# Two Helices on a Nudix Domain: A Worked Example in Interface Design

The target was a Nudix hydrolase domain-containing protein from Bacillales; enzymes of this family typically hydrolyze nucleoside diphosphates linked to another group. The binder was a 92-residue minibinder. Both the structures and the effects on binding described here were computed by a prediction model, so they are reasoned estimates and not measurements.

Target sequence: MMIDDMEIHYNQCPESYQYVLVVLYYKDQFVFVKNKKRKWEFTGGKKEDGETILEVAKREAWEEAGAVIENIQVVGYYTLTNHENVIISAAEVLYFEDIPAFSETTEVRLSTTLPSEEELSFTDGIYKSIFSHIKEHGYES

Starting design: SEEEEEEFEELVRRFRELFEKIRGNVSVRRLFFDIFYNFAVIYRLSDDPADRERAFRIAREAIDALEEGRFEELRELREESEEALEEVLRRR

Structure prediction before any mutation:
């Protein structure tokens, strides 16, 4: 009967959301970005007024990883403790551009494995759950 | 060509600088981003000189329009950039 607030709702889209997480995939590897003030994370960020999920995903991937993406899919969502919703999306990187100097990203890493827990910006277990789900389910290419 | 690649990188650099400056204008940011995103996709997906020439012109005009505050022109350019991308994707 207990419901975990950090439970991921796969294959569902909430009526409202505030953030889009973008799990980028390039040739069998996942893309992680190093934040200036934090550690390693998936790309993503806050929705700006009027943006669609696709628009947020495209913008955040380009701003943070220099990534131009295609085949953007909504994987699901999860709800933060402050009751804000985070869309989980996945997309294939077509190619990478240089990251602009004003970006909060200092480095981009490609990996088949999730960074260690000590290396991750977020340690609440949500990344492990997302990573496991996407690896098990796979992308449609 | 090497000259096209250099111009592409310069235009994207200018886009990113201007994009940061317009953080307070969401509707203009969306138009400008869409134009340059489509530009980048067209550049990478098409070797057709006509596709590329059109994409470069749209990108240059978008920068000019933004810097001069001609936001109605940005709306028209966004629509044209969508048409240009659609033509490229249709031939894939």
């Amino acid at each position: 009967m207990m419901i975990d607030d950090m439970e991921i709702h796969y294959n569902q889209c909430p009526e409202s959301y505030q953030y889009v997480l973008v799990v980028l995939y390039y040739k069998d590897q996942f893309v992680f970005v190093k934040n200036k003030k934090r550690k390693w994370e998936f790309t993503g960020g806050k929705k700006e007024d009027g943006e669609t999920i696709l628009e947020v995903a495209k913008r955040e991937a380009w701003e943070e990883a220099g990534a131009v993406i295609e085949n953007i899919q909504v994987v699901g969502y999860y709800t933060l403790t402050n009751h804000e919703n985070v869309i989980i999306s996945a997309a294939e990187v077509l190619y990478f551009e240089d990251i602009p100097a004003f970006s909060e990203t200092t480095e981009v890493r490609l990996s088949t494995t999730l960074p260690s827990e000590e290396e991750l910006s977020f340690t609440d277990g949500i990344y492990k759950s997302i990573f496991s789900h996407i690896k098990e389910h796979g992308y449609e290419s | 060509s090497e000259e096209e690649e250099e111009e592409f990188e310069e235009l994207v650099r200018r886009f990113r600088e201007l994009f940061e400056k317009i953080r307070g204008n969401v509707s203009v940011r969306r138009l400008f981003f869409d134009i340059f995103y489509n530009f980048a996709v067209i550049y990478r997906l098409s070797d057709d000189p006509a596709d590329r020439e059109r994409a470069f012109r749209i990108a240059r005009e978008a920068i000019d329009a933004l810097e001069e505050g001609r936001f109605e022109e940005l709306r028209e350019l966004r629509e044209e950039s969508e048409e240009a991308l659609e033509e490229v994707l249709r031939r894939r």

## How the starting design sat

Two binder helices made the modelled contacts. They faced a target helix running through Glu55, Lys58, Arg59, Trp62 and Glu63, flanked by strand residues such as Val68 and Tyr95 and by loops around Gly50 and Glu97.

From helix 1, the binder's Phe15 and Arg16 lay against the target's Trp62, and Phe19 covered Arg59 and Glu63. Arg16 also formed a salt bridge with Glu97. From helix 2, Phe33 and Tyr37 covered Lys58 and Trp62, while Arg29 and Arg30 paired with acidic target residues. Each mutant below carried one swap and was compared with the reference, meaning the best design so far. The starting design was the first reference.

## The strand side of helix 2

The first mutant had isoleucine in place of Arg44. Isoleucine in place of Arg44 / the target: unfavorable, by prediction. In the reference, Arg44 lay against the target's Tyr95. With isoleucine, the model no longer settled on a clear placement. Isoleucine is uncharged and shorter, and the loss of positive charge beside an acidic target surface may have mattered. The reference was unchanged.

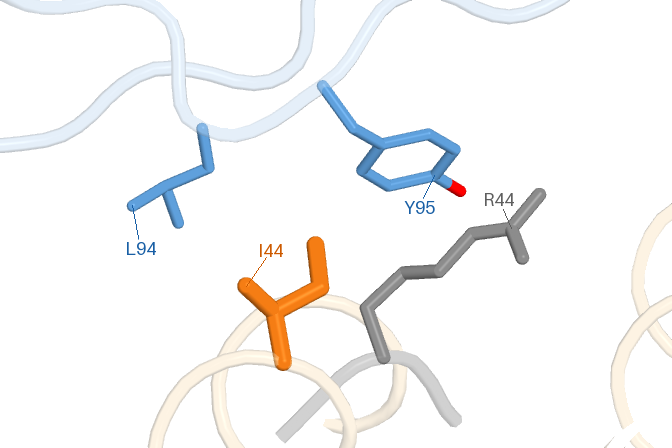
Isoleucine in place of Arg44, with the old side chain in gray, the new one in orange and the target's Leu94 and Tyr95 in blue. Each close-up shows one of several predicted models, with close polar atoms joined by dashes; the text goes by what most predictions agree on, which may be fewer bonds.

## The center of helix 2

Should threonine in place of Tyr37 be made, recognition of the target was predicted to deteriorate greatly. Tyr37 had covered the target's Lys58, Trp62 and Val68, and its side chain had hydrogen-bonded to the backbone of Ile69. The threonine mutant had no reliable modelled pose. Threonine is much smaller, so it probably could not cover the same surface. The starting design remained the reference.

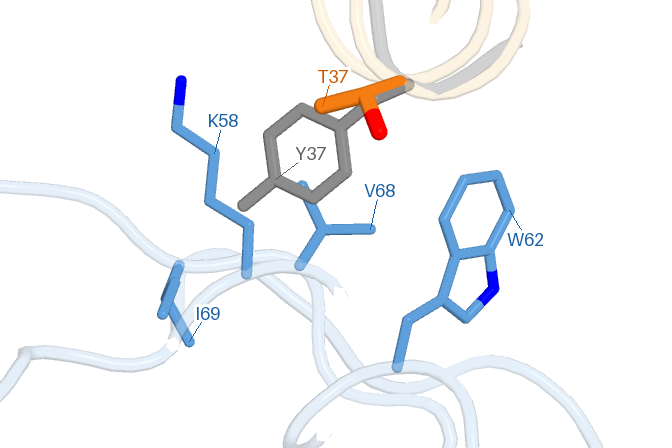
Threonine in place of Tyr37, laid onto the earlier design's pose, with the target's Lys58, Trp62, Val68 and Ile69.

Binding after tyrosine in place of Phe33 was predicted to be far weaker. Phe33 had rested on the target's Lys58, Arg59 and Trp62, and the mutant lost any dependable placement. Tyrosine keeps the aromatic ring but adds a hydroxyl, so the likely difficulty was a polar group where the reference had none. The swap was not kept.

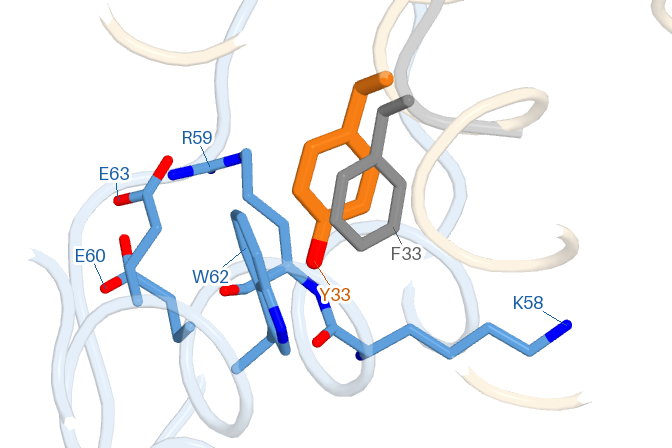
Tyrosine in place of Phe33, with the target's Lys58, Arg59, Glu60, Trp62 and Glu63.

If histidine in place of Phe33 were tested, it would be expected to come out far behind the reference. Phe33's contacts with Lys58, Arg59 and Trp62 were again the ones at stake, and again the model found no trustworthy pose. Histidine is aromatic but smaller and polar, which fits the inference that this position needs a greasy ring. The reference stood.

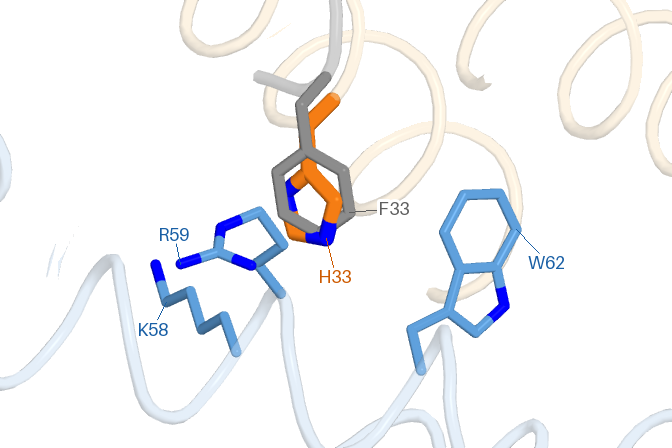
Histidine in place of Phe33, with the target's Lys58, Arg59 and Trp62.

## Helix 1 and the aromatic patch

I'd call serine in place of Arg16 a predicted winner for binding the target, and by a large margin. On paper the swap gave up a good deal: Arg16 had touched the target's Trp62 and Pro100, formed a salt bridge with Glu97 and hydrogen-bonded to the backbone of Asp98. Ser16 touched only Phe102. Elsewhere, however, the binder's Arg44 took up a salt bridge with Glu97, Phe8 reached Glu97, and the backbone of Val41 hydrogen-bonded to Tyr95. Perhaps the smaller side chain let the helices settle differently. This mutant became the reference.

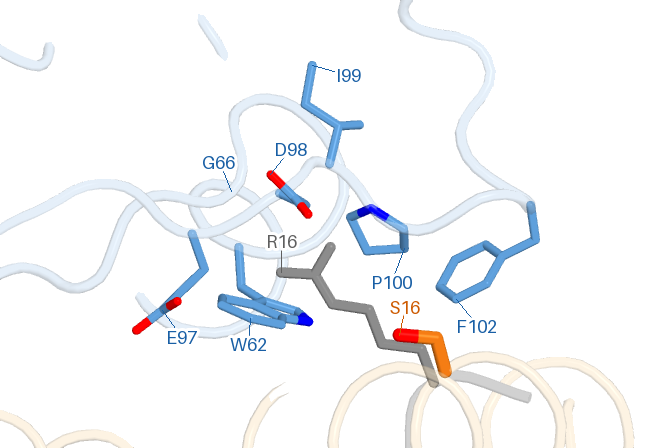
Serine in place of Arg16, with the target's Trp62, Gly66, Glu97, Asp98, Ile99, Pro100 and Phe102.

Leucine in place of Phe19 / the target: unfavorable, by prediction. In the new reference, Phe19 touched the target's Arg59, Glu63 and Phe102. Leu19 touched Trp62 instead. Leucine is smaller and has no aromatic ring, so it probably covered this surface less well. The serine mutant stayed the reference.

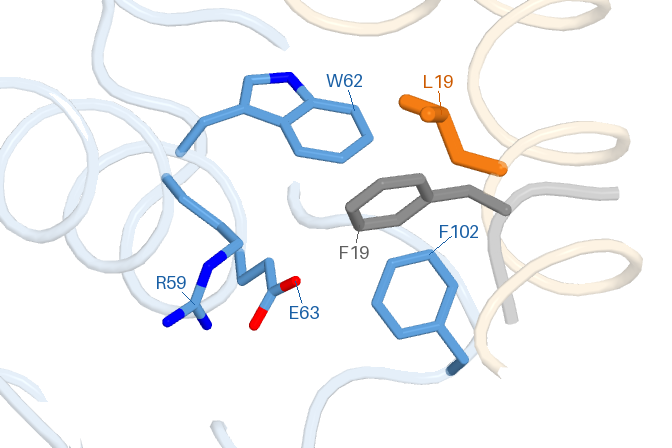
Leucine in place of Phe19, with the target's Arg59, Trp62, Glu63 and Phe102.

Should tryptophan in place of Phe15 be made, recognition of the target was predicted to deteriorate. Phe15 had only a marginal contact with the target's Trp62, and Trp15 made a fuller one. The listed contacts therefore do not explain the result; a cost elsewhere from the bulkier side chain is possible but was not visible. The reference kept Phe15.

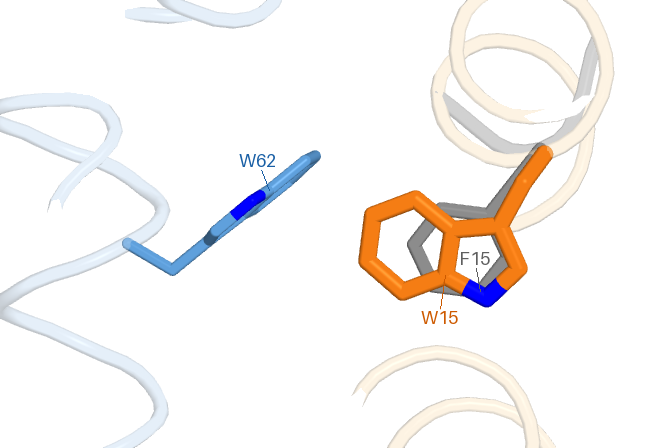
Tryptophan in place of Phe15, with the target's Trp62.

## Helix 2 beside Trp62 and Glu97

Binding after histidine in place of Phe36 was predicted to be stronger. Phe36 had rested on the target's Trp62; His36 instead hydrogen-bonded to Glu97. A polar side chain plausibly suits an acidic neighbor better than phenylalanine does. The surroundings shifted too. Phe8 moved from Glu97 to Tyr95, Val12 reached Glu97 and Arg23 reached Phe102, while Arg29 lost its salt bridge with Glu63 and Ala40 its backbone hydrogen bond to Tyr95. The histidine mutant became the reference, with Ser16 retained.

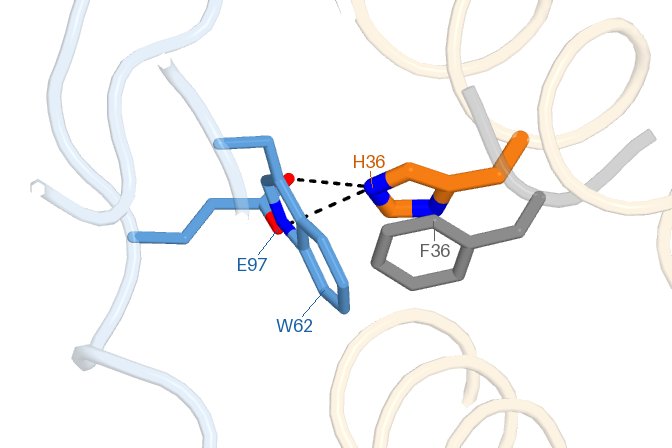
Histidine in place of Phe36, with the target's Trp62 and Glu97.

If lysine in place of Arg44 were tested, it would be expected to come out about level with the reference. Arg44 now touched the target's Leu94 and Tyr95, and Lys44 kept only the Tyr95 contact. Lysine is also long and positively charged, which may be why so little changed. With no predicted gain, the reference kept Arg44.

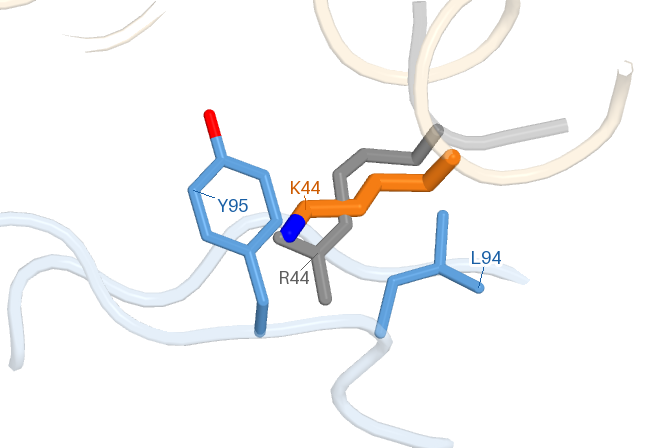
Lysine in place of Arg44, with the target's Leu94 and Tyr95.

I'd call methionine in place of Tyr37 a predicted winner for binding the target. Tyr37 had touched the target's Lys58 and Val68 and hydrogen-bonded to the backbone of Ile69. Met37 gave up that hydrogen bond and the Lys58 contact, kept Val68 and added Trp62. His36 now rested on Trp62 and Glu97 as well. Methionine is long and nonpolar, a reasonable match for Trp62 and Val68, whereas the short threonine tried earlier was not. This mutant became the reference, carrying Ser16, His36 and Met37.

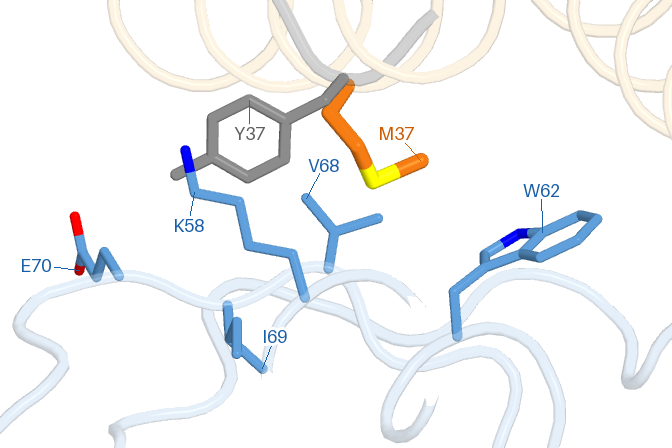
Methionine in place of Tyr37, with the target's Lys58, Trp62, Val68, Ile69 and Glu70.

## The strand edge

Leucine in place of Phe8 / the target: unfavorable, by prediction. Phe8, near the start of helix 1, had only a light contact with the target's Tyr95, and Leu8 had no lasting one. Farther away, Arg30 lost its contacts with Gly50 and Glu51, and His36 lost Trp62, though Phe15 gained it. Leucine's smaller, non-aromatic side chain may simply have reached Tyr95 less well. The reference was unchanged.

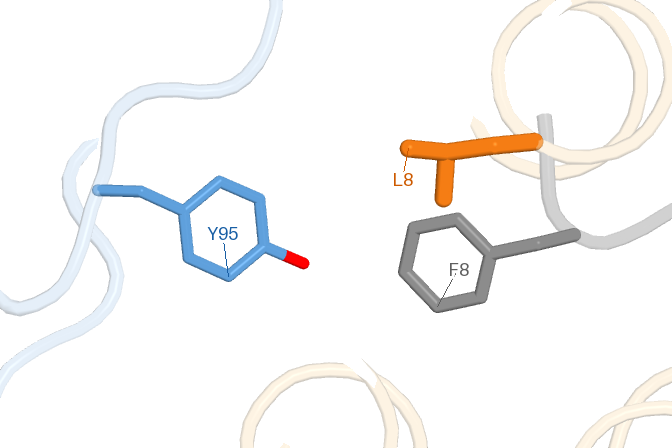
Leucine in place of Phe8, with the target's Tyr95.

Should methionine in place of Val41 be made, recognition of the target was predicted to continue essentially unaltered. Val41, on helix 2, rested on the target's Leu94, and so did Met41. Both side chains are nonpolar, so exchanging one for the other probably changed little of the chemistry. Val41 stayed in the reference.

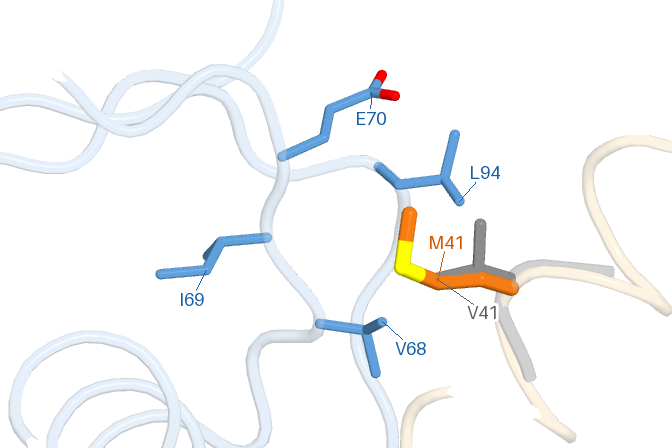
Methionine in place of Val41, with the target's Val68, Ile69, Glu70 and Leu94.

## Across the target helix

Binding after valine in place of Phe19 was predicted to be weaker. Phe19 by now touched the target's Arg59, Trp62, Glu63 and Phe102. Val19 kept Trp62 and Phe102 but lost Arg59 and Glu63, the same two contacts missing from the leucine mutant. Valine's small side chain probably could not span the patch. Nearby, Phe15 gained Trp62 as His36 lost it. The reference kept Phe19.

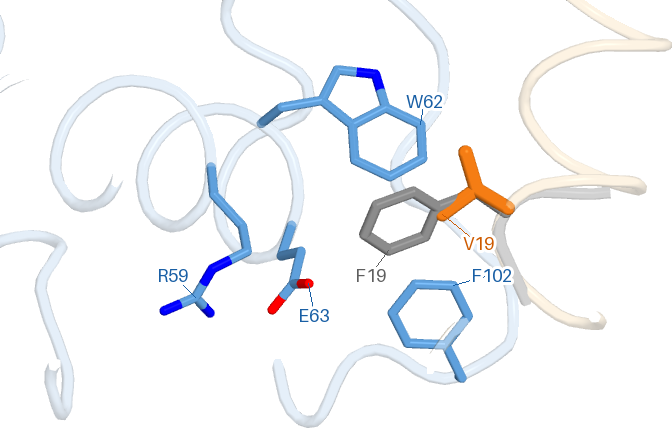
Valine in place of Phe19, with the target's Arg59, Trp62, Glu63 and Phe102.

If phenylalanine in place of His36 were tested, it would be expected to come out far behind the reference. This swap restored the starting residue beside Ser16 and Met37. His36 had touched the target's Trp62 and Glu97 and hydrogen-bonded to Glu97; Phe36 held no lasting contact. Phenylalanine cannot replace that side-chain hydrogen bond, a likely part of the loss. New salt bridges from Arg23 to Glu48 and from Arg29 to Glu63 did not make up for it. His36 stayed.

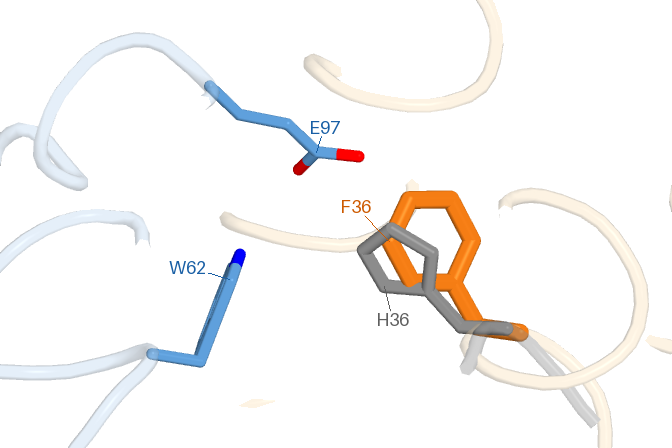
Phenylalanine in place of His36, with the target's Trp62 and Glu97.

I'd call alanine in place of Ser16 neutral for binding the target, as a prediction. Ser16 rested on the target's Trp62, and Ala16 did the same. Since alanine has no hydroxyl, small size probably matters more here than serine's polarity. The reference kept Ser16.

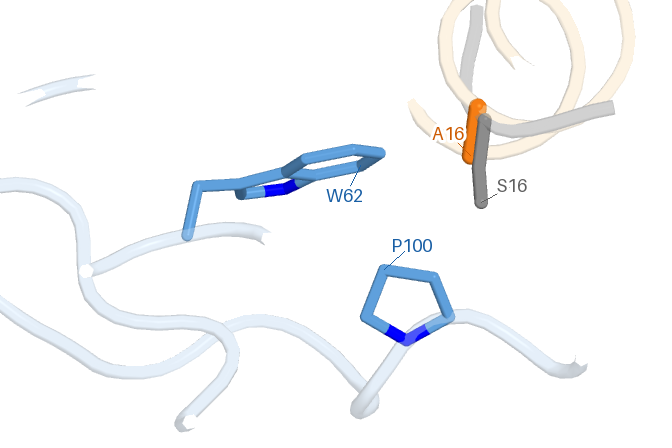
Alanine in place of Ser16, with the target's Trp62 and Pro100.

Leucine in place of Arg44 / the target: strongly unfavorable, by prediction. Arg44 had touched the target's Leu94 and Tyr95, and the leucine mutant had no clear modelled placement. Like isoleucine, leucine lacks the positive charge that lysine preserves, which again points to charge as the likely factor. Arg44 remained.

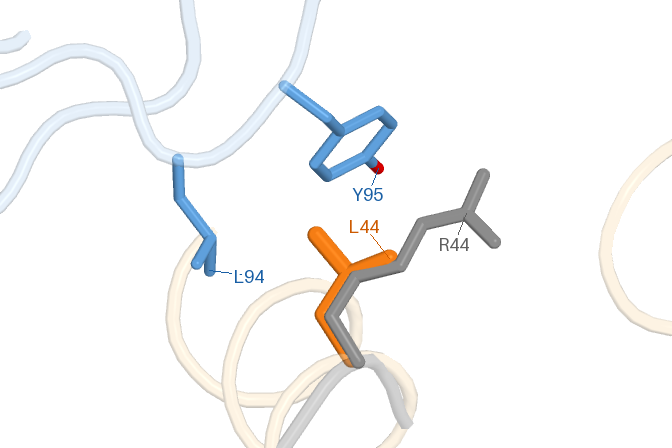
Leucine in place of Arg44, laid onto the earlier design's pose, with the target's Leu94 and Tyr95.

## The finished interface

The best design overall was the mutant with Ser16, His36 and Met37, predicted to bind far better than the starting design.

Final design: SEEEEEEFEELVRRFSELFEKIRGNVSVRRLFFDIHMNFAVIYRLSDDPADRERAFRIAREAIDALEEGRFEELRELREESEEALEEVLRRR

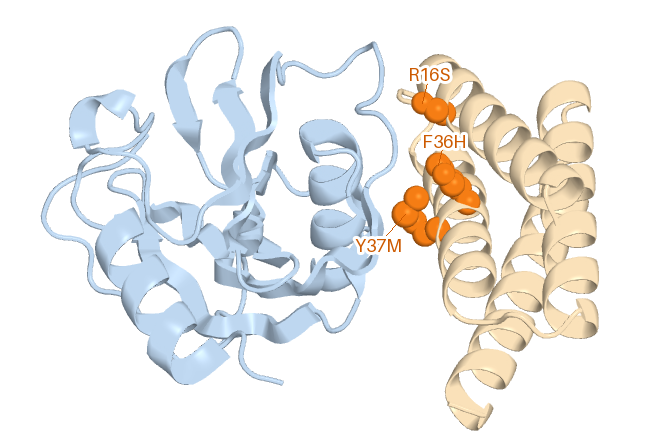
The whole final complex, with the target in pale blue, the binder in pale orange and the side chains that differ from the start as orange spheres.

## What this target wants from a binder

The predictions favor a greasy, aromatic core set against the target's Trp62 helix. Position 33 should stay phenylalanine, since both polar rings failed there in the model. Position 19 also favors phenylalanine, which covered Arg59 and Glu63 where leucine and valine did not. Position 37 favors a long, nonpolar side chain such as methionine; tyrosine was serviceable, and threonine should be avoided.

Around that core, polarity and size need care. Position 36 favors histidine, which can hydrogen-bond to Glu97. Position 16 favors a small residue, with serine and alanine about equal, even though arginine had appeared well connected. Position 44 favors a positive charge, from arginine or lysine, and not a greasy branched side chain. Position 41 tolerates valine or methionine against Leu94. Phenylalanine remains the better-supported choice at positions 8 and 15, though the contacts explain little at position 15.

Arg29 and Arg30 paired with the acidic residues Glu48, Glu51 and Glu55 in the final model, but neither was varied, so their importance is only inferred. The broader lesson is that counting a side chain's own contacts can mislead: the swap at position 16 gave up several and still came out well ahead in the predictions.